A computed minibinder series against a GFA family protein

The target was a GFA family protein from a Deltaproteobacteria bacterium, and the sequence used may be one domain of it. Proteins of this family typically hold zinc through cysteine side chains. The binder was a minibinder of 70 residues. Every structure and every verdict on binding below was computed, and nothing was measured in the laboratory.

Target sequence: MSTGLKGRCLCGGVRYACSGPLSQVARCYCVQCRKASGGECATNAMVARGTFRILSGGDLLREFESSPGQMRVFCGQCGSPVYKRYANDPEAIRIRTGLLDDPIDEMPQLQVFVSRLPFTIVDASDPELRARRRPSGQTLVAFVLAPFVTADQPKSRRALEPSGRNRASR

Starting binder sequence: GIPIIIRPGPGGELIIYAFVGEDETVEDLRQRLIKELKKFLKENPDNEVAKQFLKDVKDPKFLYDLLIKQ

The two are predicted to dock like this:
């Protein structure tokens, strides 16, 4: 049974917990996700709304309607994207997993809209795709689907401790 | 003909390239994906990633959520 995951925005003013399973953990490279995050993609996960709880800072949250009925919820103080909600699916939200402080067991299983990268990395990795030009009036939607792999590593502080120098207890 | 290309990737990945027409709906793409995943699985019956994705895509909500609700 997964214990609750905790997350917070950059300034720490918005804090939340998520106790339910994450589903559709995906890197999305679409233009909206790139502009909303300021990066190559957003890593998003669907959760049932009843498993998501704002612990503090709800009054800092602001919303932007990026598509009809779809609200991007962010911290109005620091700008961190927190989640997306949907008028036509009020029992679901899509959290931005980059705000989680706890590790998650689910690797991103899905990458969507990989062809929307500003780099040509998809074209360089597949000769058949490179040979196919993007015809006028068509959009390339690329999926990368990975097997589910649970990261089962013992917790270790070896990378954080200098060996041999500080044998006195700290 | 708009193609869907399904290829194995490194580390057991499955890579799918779908050229989507200007007027093609998510439901249209879903039906094409189902057809092509079934064809792929006839030639690759032990591919667990493709099996799982086919199961997921058969749910009409799955692909819509994945593509539209990011």
């Amino acid at each position: 049974m997964s214990t609750g995951l905790k997350g917070r925005c950059l300034c720490g003013g918005v804090r939340y917990a998520c106790s339910g399973p994450l589903s559709q953990v995906a890197r999305c490279y679409c233009v909206q996700c790139r502009k909303a995050s300021g990066g190559e993609c957003a890593t998003n996960a669907m959760v049932a709304r009843g498993t998501f709880r704002i612990l503090s800072g709800g009054d800092l949250l602001r919303e932007f309607e990026s598509s009809p009925g779809q609200m991007r919820v962010f911290c109005g103080q620091c700008g961190s994207p927190v989640y997306k909600r949907y008028a036509n699916d009020p029992e679901a939200i899509r959290i931005r997993t980059g705000l989680l402080d706890d590790p998650i067991d689910e690797m991103p299983q899905l990458q969507v809209f990989v062809s929307r990268l500003p780099f040509t990395i998809v074209d360089a990795s597949d000769p058949e795709l490179r040979a196919r030009r993007r015809p006028s009036g068509q959009t390339l939607v690329a999926f990368v689907l990975a097997p589910f792999v649970t990261a089962d590593q013992p917790k270790s502080r070896r990378a954080l401790e200098p060996s041999g120098r500080n044998r006195a207890s700290r | 003909g708009i193609p869907i290309i399904i290829r194995p990737g490194p580390g057991g990945e499955l890579i799918i390239y779908a050229f989507v027409g200007e007027d093609e709906t998510v439901e249209d793409l879903r039906q094409r994906l189902i057809k092509e995943l079934k064809k792929f699985l006839k030639e690759n019956p032990d591919n667990e990633v493709a099996k799982q994705f086919l199961k997921d895509v058969k749910d009409p909500k799955f692909l819509y959520d994945l593509l539209i609700k990011q």

The site on the target was broad and mixed in character. One strand, from target Thr139 to Leu145, offered its backbone as an open edge, with Leu140, Ala142, Phe143 and Leu145 supplying greasy surface. Beside it, a helix carrying Glu128, Leu129 and Arg132 added charge at one border. Further away lay a polar region that included Gln24, Asn44, Tyr86, Asp89, Arg94 and Arg96.

In the starting design, binder strand 2 paired with that open edge through the backbones of Leu14, Ile16, Ala18 and Val20, while Tyr17 and Phe19 reached towards the target helix. Binder helices 1 and 2 placed Leu33, Val49 and Phe53 against Phe143, Leu145 and Pro147. Helix 3 and the chain end after it covered the polar region. Each trial below was compared with the current lead, which at the outset was this starting design.

Trial 1 was Val49Ile/Gln52Arg/Ile68Met. On helix 2, Val49 touched target Leu145 and Pro147, and Gln52 had no steady partner. Ile68, on helix 3, offered a backbone hydrogen bond to target Gln70. Predicted affinity was about unchanged, so the lead stayed. Ile49 kept the valine's contacts, Arg52 gained Phe148, and Met68 kept its backbone bond. The added contact was probably too exposed to count for much.

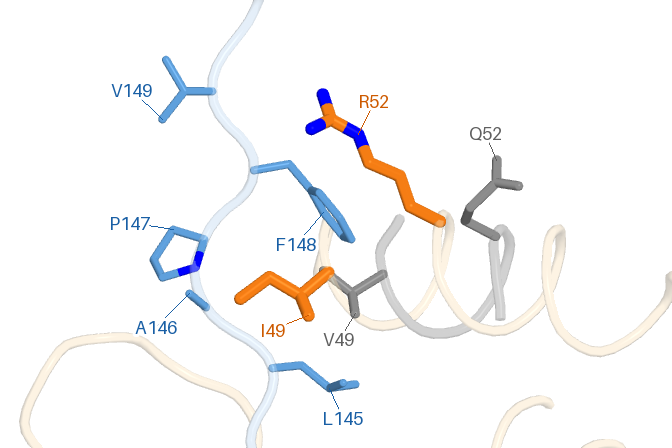
Val49Ile and Gln52Arg near target Leu145, Pro147 and Phe148, with the old side chains in gray, the new ones in orange and the target's residues in blue. Each close-up shows one of several predicted models, with close polar atoms joined by dashes; the text follows the consensus of the predictions, so the two can differ.

Trial 2 was Phe19Pro, on strand 2. The phenylalanine lay against target Leu129, Arg132 and Leu140. The edit was predicted to leave binding much as it was, and it was not carried forward. Pro19 touched only Leu140, and the neighbouring Glu22 lost its backbone bond to Gly137. Those losses would suggest a cost, and the contacts do not explain why none was predicted.

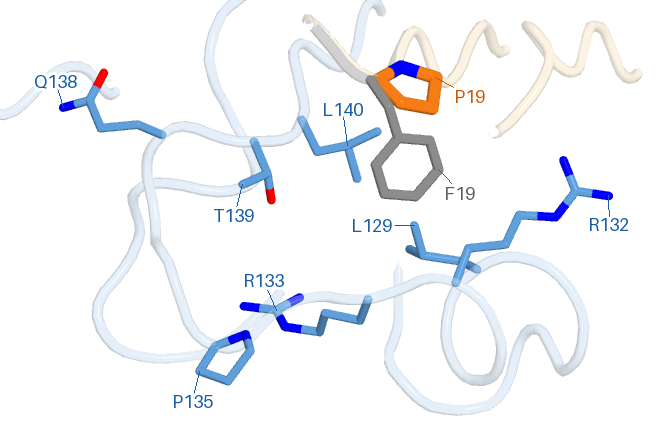
Phe19Pro beside target Leu129, Arg132 and Leu140.

Trial 3 was Ile5Thr/Phe19Trp/Glu27Asp. Ile5, on strand 1, touched target Glu128 and Arg132; Phe19 made the contacts already described; Glu27, on helix 1, had no steady contact. Again there was no clear change in predicted binding, and the lead held. Thr5 formed a hydrogen bond with Glu128, and the larger Trp19 spread over a run of residues from Ala131 to Arg134 as well as Gln138 to Leu140. Pro3 and Tyr17 each lost a contact, which may have offset the gain.

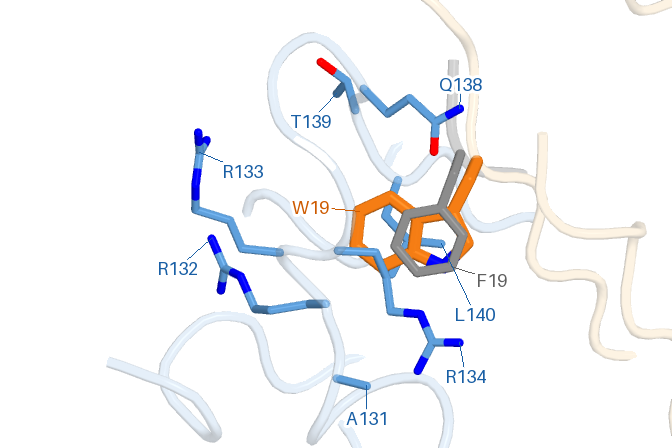
Phe19Trp among target Arg132, Arg134, Gln138 and Leu140.

Trial 4 was Glu13Asp/Leu63Val/Lys69Arg. Glu13, on strand 2, lay against target Val144 and Ala146; Leu63, on helix 3, against Phe143. Lys69, near the chain end, touched Met46 and Tyr86 and formed a salt bridge with Asp89. The combination scarcely moved predicted affinity, and the lead was retained. The shorter Asp13 and Val63 each gave up contact, while Arg69 preserved the salt bridge, as expected when one positive side chain replaces another.

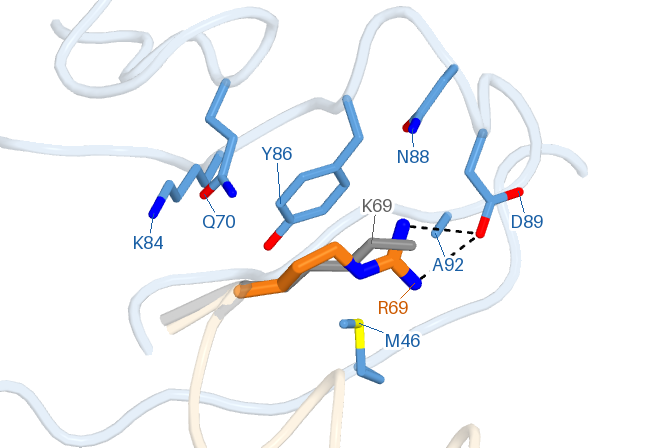
Lys69Arg near target Met46, Tyr86 and Asp89.

Trial 5 was Ile68Met alone, at the helix 3 position whose backbone bonded to target Gln70. Predicted binding was level with the lead, which did not change. The same backbone bond remained. Since both side chains are nonpolar and neither was the source of that bond, a neutral result is unsurprising.

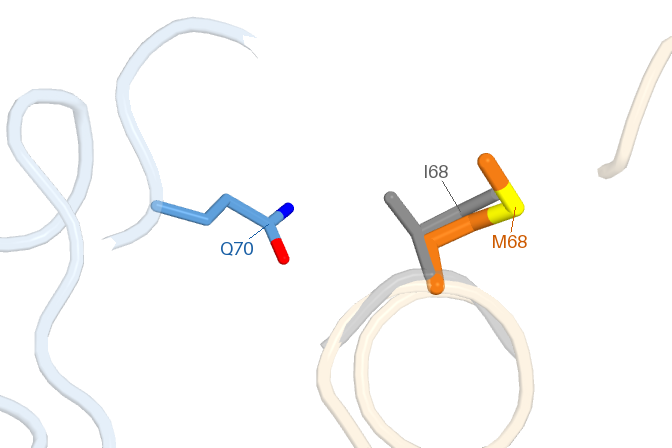
Ile68Met beside target Gln70.

Trial 6 was Tyr17His/Lys69Arg/Gln70Lys. Tyr17, on strand 2, covered target Val122, Leu129, Leu140 and Ala142. Lys69 bridged to Asp89, and Gln70, the last residue, met Cys28, Arg94 and Val112 and hydrogen-bonded with Asn44. The three edits together were predicted to be neutral, and none was kept. His17 held only Leu140 and Ala142, and Lys70 lost the bonds to Asn44. Arg69 kept its salt bridge and added a hydrogen bond to Asn88, a gain that may have balanced some of the loss.

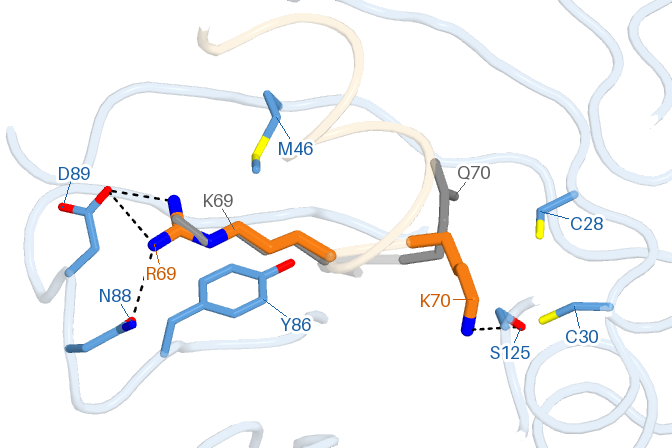
Gln70Lys and Lys69Arg near target Cys28, Tyr86, Asn88 and Asp89.

Trial 7 was Phe19Leu/Leu33Lys/Asp65Asn. Phe19 touched target Leu129, Arg132 and Leu140; Leu33, on helix 1, touched Phe143. Asp65, on helix 3, touched Met46, sat near the like-charged Asp89, and had a backbone bond to Arg94. Predicted affinity was lower, and the lead stood. Leu19 kept only Leu140, while Lys33 still met Phe143 and Asn65 still met Met46. One likely factor is a charged lysine facing a greasy phenylalanine, though the three edits cannot be separated.

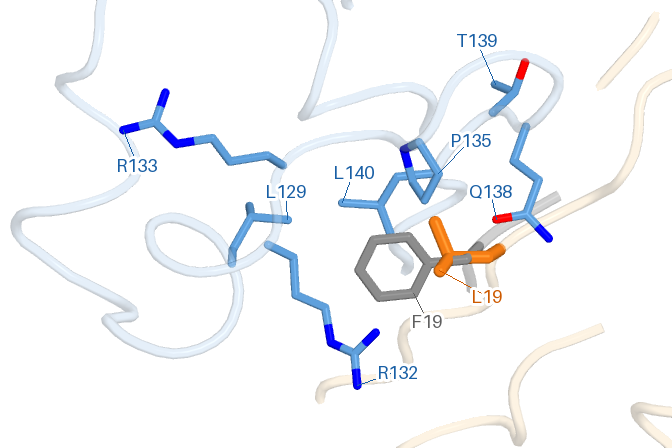
Phe19Leu beside target Leu129, Arg132 and Leu140.

Trial 8 was Glu22Gln, in the loop after strand 2, where Glu22 touched target Gly137 and paired with it backbone to backbone. The swap made no appreciable difference to predicted binding, so the lead remained. Gln22 reproduced both contacts. Removing the charge probably mattered little because the recorded hydrogen bond belonged to the backbone.

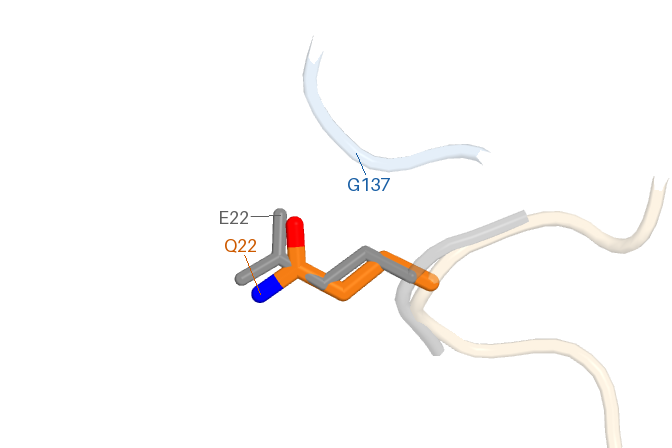
Glu22Gln next to target Gly137.

Trial 9 was Lys61Asn, on helix 3, where the lysine formed a salt bridge with target Asp89. Predicted affinity stayed about the same, and the edit was dropped. Asn61 had no steady contact with the target. The lost salt bridge was probably worth little here, perhaps because Lys69 also paired with Asp89.

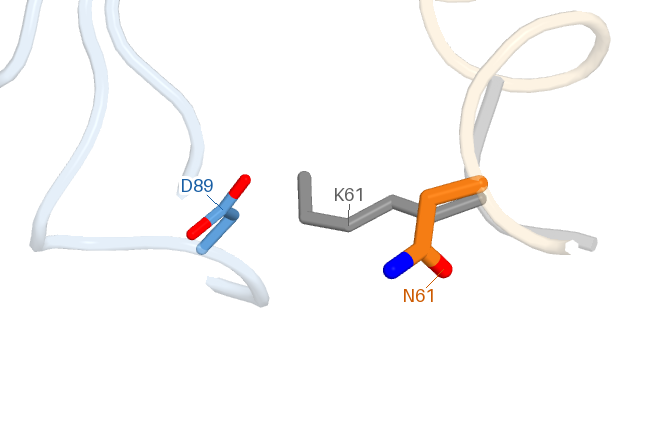
Lys61Asn near target Asp89.

Trial 10 was Ile5Thr alone. The isoleucine, on strand 1, lay against target Glu128 and Arg132. The single edit was predicted to be neutral too, and the lead was unchanged. Thr5 kept only a faint touch on Glu128, while the unedited Gln52 picked up Phe148. A small side chain seems to have been tolerated at this charged border.

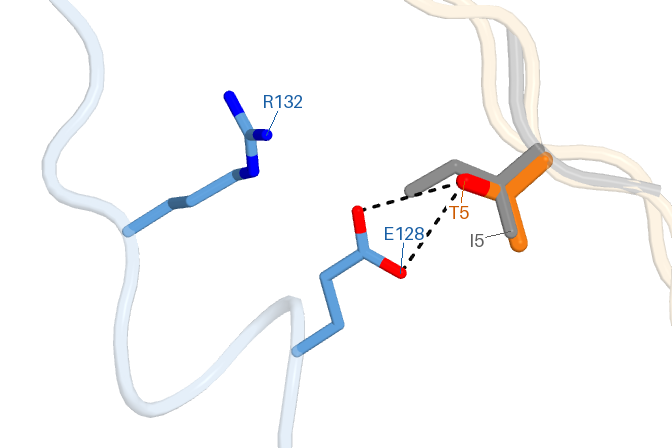
Ile5Thr beside target Glu128 and Arg132.

Trial 11 was Leu33Ile/Phe53His/Lys69Glu. Leu33 touched target Phe143, Phe53 on helix 2 touched Phe143 and Leu145, and Lys69 bridged to Asp89. The combination was predicted to impair binding severely, and it was set aside. The model could not place the binder reliably, so no new contacts can be read. Glu69 would have put a negative charge where a positive one had met Asp89, a plausible contributor among the three edits.

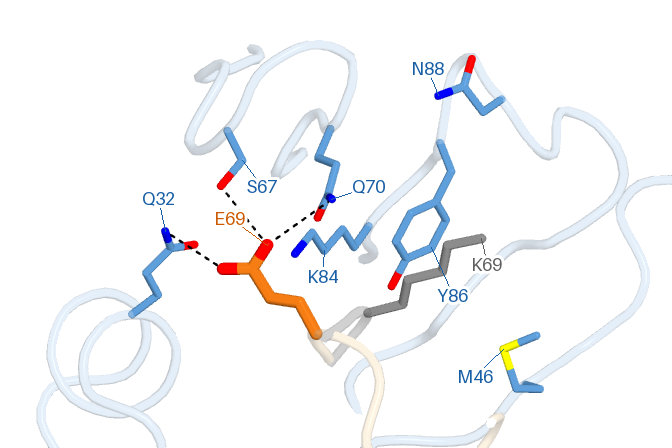
Lys69Glu in the region of target Met46, Tyr86 and Asn88.

Trial 12 was Val49Ile by itself, at the helix 2 position facing target Leu145 and Pro147. Predicted affinity was much higher, and Val49Ile was carried forward into a new lead. Ile49 touched the same two residues as the valine. Its slightly larger nonpolar side chain may have filled the greasy contact better, but the contacts do not explain so large a gain, or why the same edit brought none in the company of trial 1.

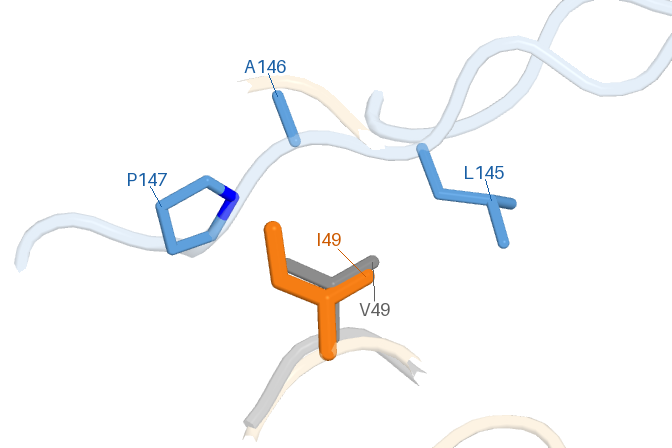
Val49Ile against target Leu145 and Pro147.

Trial 13 was Ile2Leu/Tyr17Leu/Ile68Met, made on the lead with Ile49. Ile2, in the opening loop, had only slight contact with target Gln138, and Ile68 was similarly light on Gln70 and Lys84. Tyr17 covered Val122, Asp126, Leu129, Leu140 and Ala142 and hydrogen-bonded with Asp126. This set was predicted to impair binding, and the lead stayed. Leu2 made firmer contact with Gln138, but Leu17 kept only Ala142. Leucine has neither tyrosine's ring nor its hydroxyl, which probably contributed.

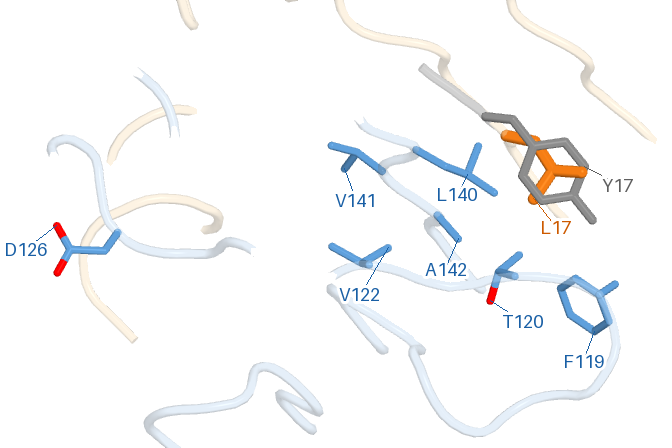
Tyr17Leu near target Val122, Asp126, Leu140 and Ala142.

Trial 14 returned to Phe19Pro, now on the lead with Ile49. Here Phe19 touched target Arg132, Arg134 and Leu140. Predicted affinity fell this time, and the lead was kept. Pro19 met Gln138 and Leu140, and the unedited Arg7 gained a salt bridge with Glu128 that did not make up the difference. Loss of the aromatic ring beside the arginines is a likely reason, although the same edit had looked neutral on the starting design.

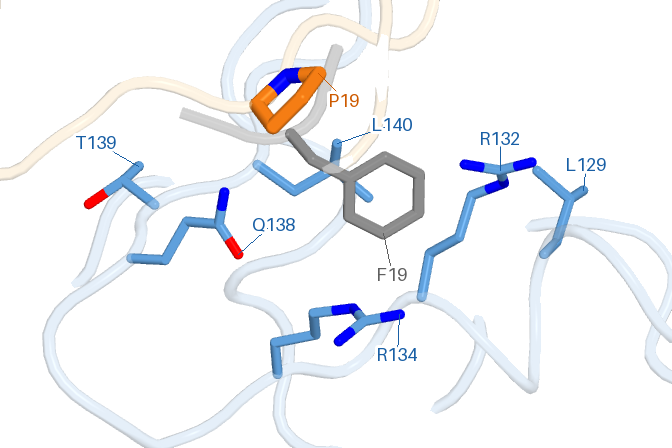
Phe19Pro beside target Arg132, Arg134, Gln138 and Leu140.

Trial 15 was Glu13Arg/Phe53Met/Gln70Lys. Glu13 touched target Val144, and Phe53 touched Phe143 and Leu145. Gln70 met Cys28 and Arg94 and hydrogen-bonded with Asn44, with backbone bonds to Asn44 and Arg96. Together the edits were predicted to weaken binding, and the lead did not change. Arg13 and Met53 kept their greasy neighbours, whereas Lys70 lost Arg94 and the bonds to Asn44 and Arg96. Placing a positive lysine near those arginines may have hurt, but the trial does not isolate it.

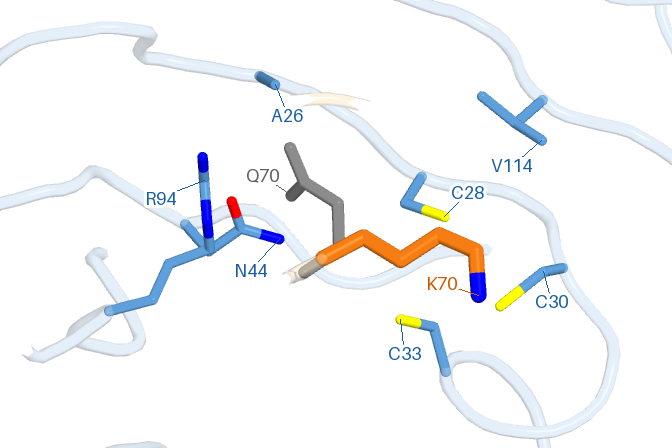
Gln70Lys near target Cys28, Asn44 and Arg94.

Trial 16 was Glu27Asp/Gln52Arg/Phe62Trp. Neither Glu27 nor Gln52 had a steady contact. Phe62, on helix 3, touched target Gln24 and had a backbone bond to it. The set was predicted to improve binding, and all three edits joined Ile49 in the new lead. Arg52 reached Phe148, and Trp62 preserved both contacts with Gln24. The larger aromatic surface of tryptophan may have helped, but no trial separates the three.

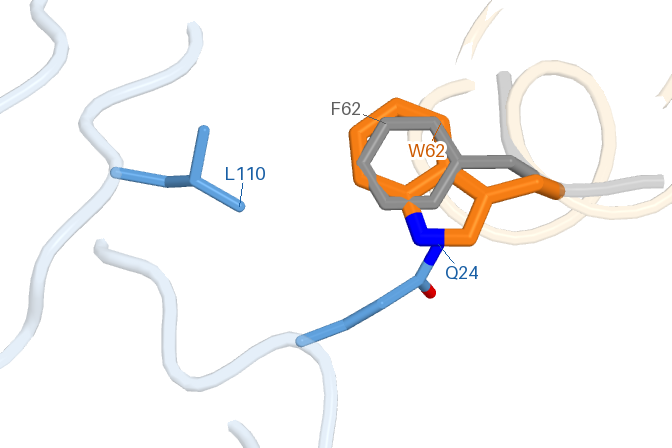
Phe62Trp beside target Gln24 and Leu110.

Trial 17 was Leu29Phe/Phe53Trp/Asp65Ser, made on this latest lead. Leu29, on helix 1, had no steady contact; Phe53 touched target Phe143 and Leu145; Asp65 touched Met46 and had its backbone bond to Arg94. Predicted affinity was far lower, and the lead stood. Phe29 now reached Phe143, Trp53 added Leu110, and Ser65 hydrogen-bonded with Gln24 and Arg94. Yet the whole binder shifted, and Leu33 lost Phe143. The two bulkier aromatics may have forced that shift.

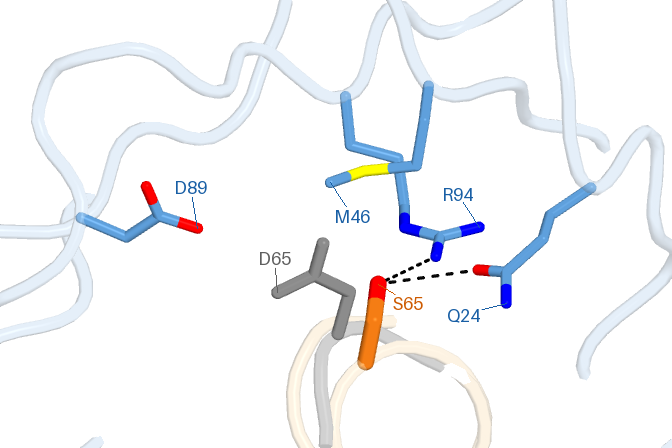
Asp65Ser near target Gln24, Met46, Asp89 and Arg94.

Trial 18 was Ile49Asp, at the helix 2 position against target Leu145 and Pro147. The edit was predicted to impair binding badly, and it was rejected. Asp49 made only faint contact with Leu145, Ala146 and Pro147, while Arg7 gained a contact with Asp126. A negative charge is poorly suited to this greasy patch, the likely cause of the loss.

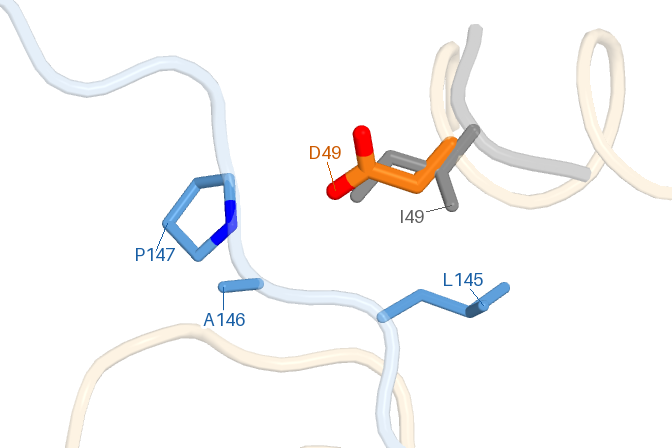
Ile49Asp against target Leu145, Ala146 and Pro147.

Trial 19 was Leu29Thr, on helix 1, where the leucine had no steady contact with the target. Predicted binding was weaker, and the lead was left as it was. Thr29 had no steady contact either; Glu22 regained Gly137, while Ile15 lost Val144. These changes do not clearly explain the result. The more polar threonine may have disturbed packing within the binder itself.

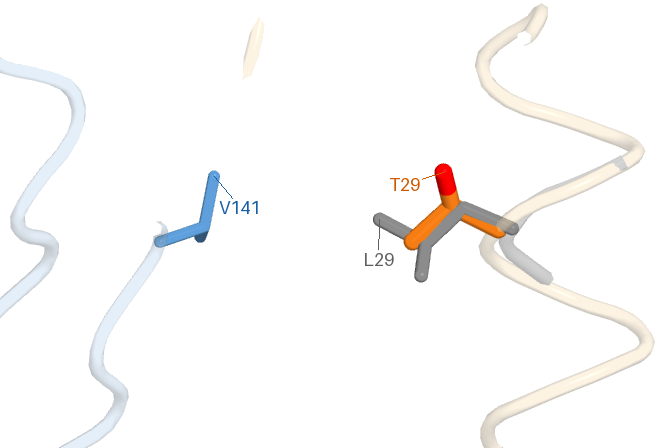
Leu29Thr, with target Val141 drawn.

The best design was therefore the lead from trial 16, which carried Val49Ile, Glu27Asp, Gln52Arg and Phe62Trp. Its predicted affinity was far higher than that of the starting design.

Final binder sequence: GIPIIIRPGPGGELIIYAFVGEDETVDDLRQRLIKELKKFLKENPDNEIAKRFLKDVKDPKWLYDLLIKQ

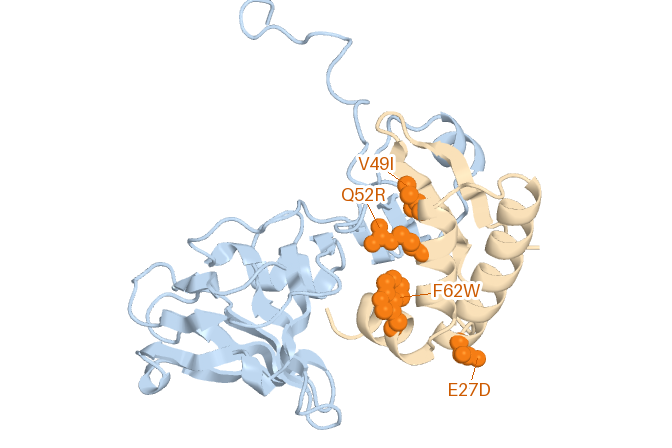
The whole final complex, with the target in pale blue, the binder in pale orange and the side chains that differ from the start as orange spheres.

Taken together, the predictions favor a binder that pairs a strand with the target's open edge from Thr139 to Leu145 and sets nonpolar side chains against Phe143, Leu145 and Pro147. Position 49 gave the clearest lesson: isoleucine was favored over valine when tried alone, and aspartate was strongly disfavored. Leu33 and Phe53 also served this greasy surface. Every set that altered either one was predicted to do worse, but always alongside other edits, so keeping them is prudent rather than proven. Leu29 was also best left alone, though it did not touch the target.

Towards the target helix, the predictions lean to aromatic side chains at positions 17 and 19. The support is uneven: histidine at 17 was neutral in company, and proline at 19 was neutral on the starting design but costly on a later lead. Position 5 tolerated threonine.

In the polar region, a positive side chain at position 69 suits Asp89. Arginine served about as well as lysine in mixed sets, and glutamate appeared only in a set that failed badly. The salt bridge from Lys61 seemed dispensable. Gln70 is reasonably kept for its bonds to Asn44, since lysine there was neutral in one set and part of a weaker one in another. Tryptophan at 62 and arginine at 52 belong to the best design, but their separate worth is untested. Above all, the predictions warn against placing negative charge on the greasy patch, and advise caution with bulky changes that could shift the whole binder.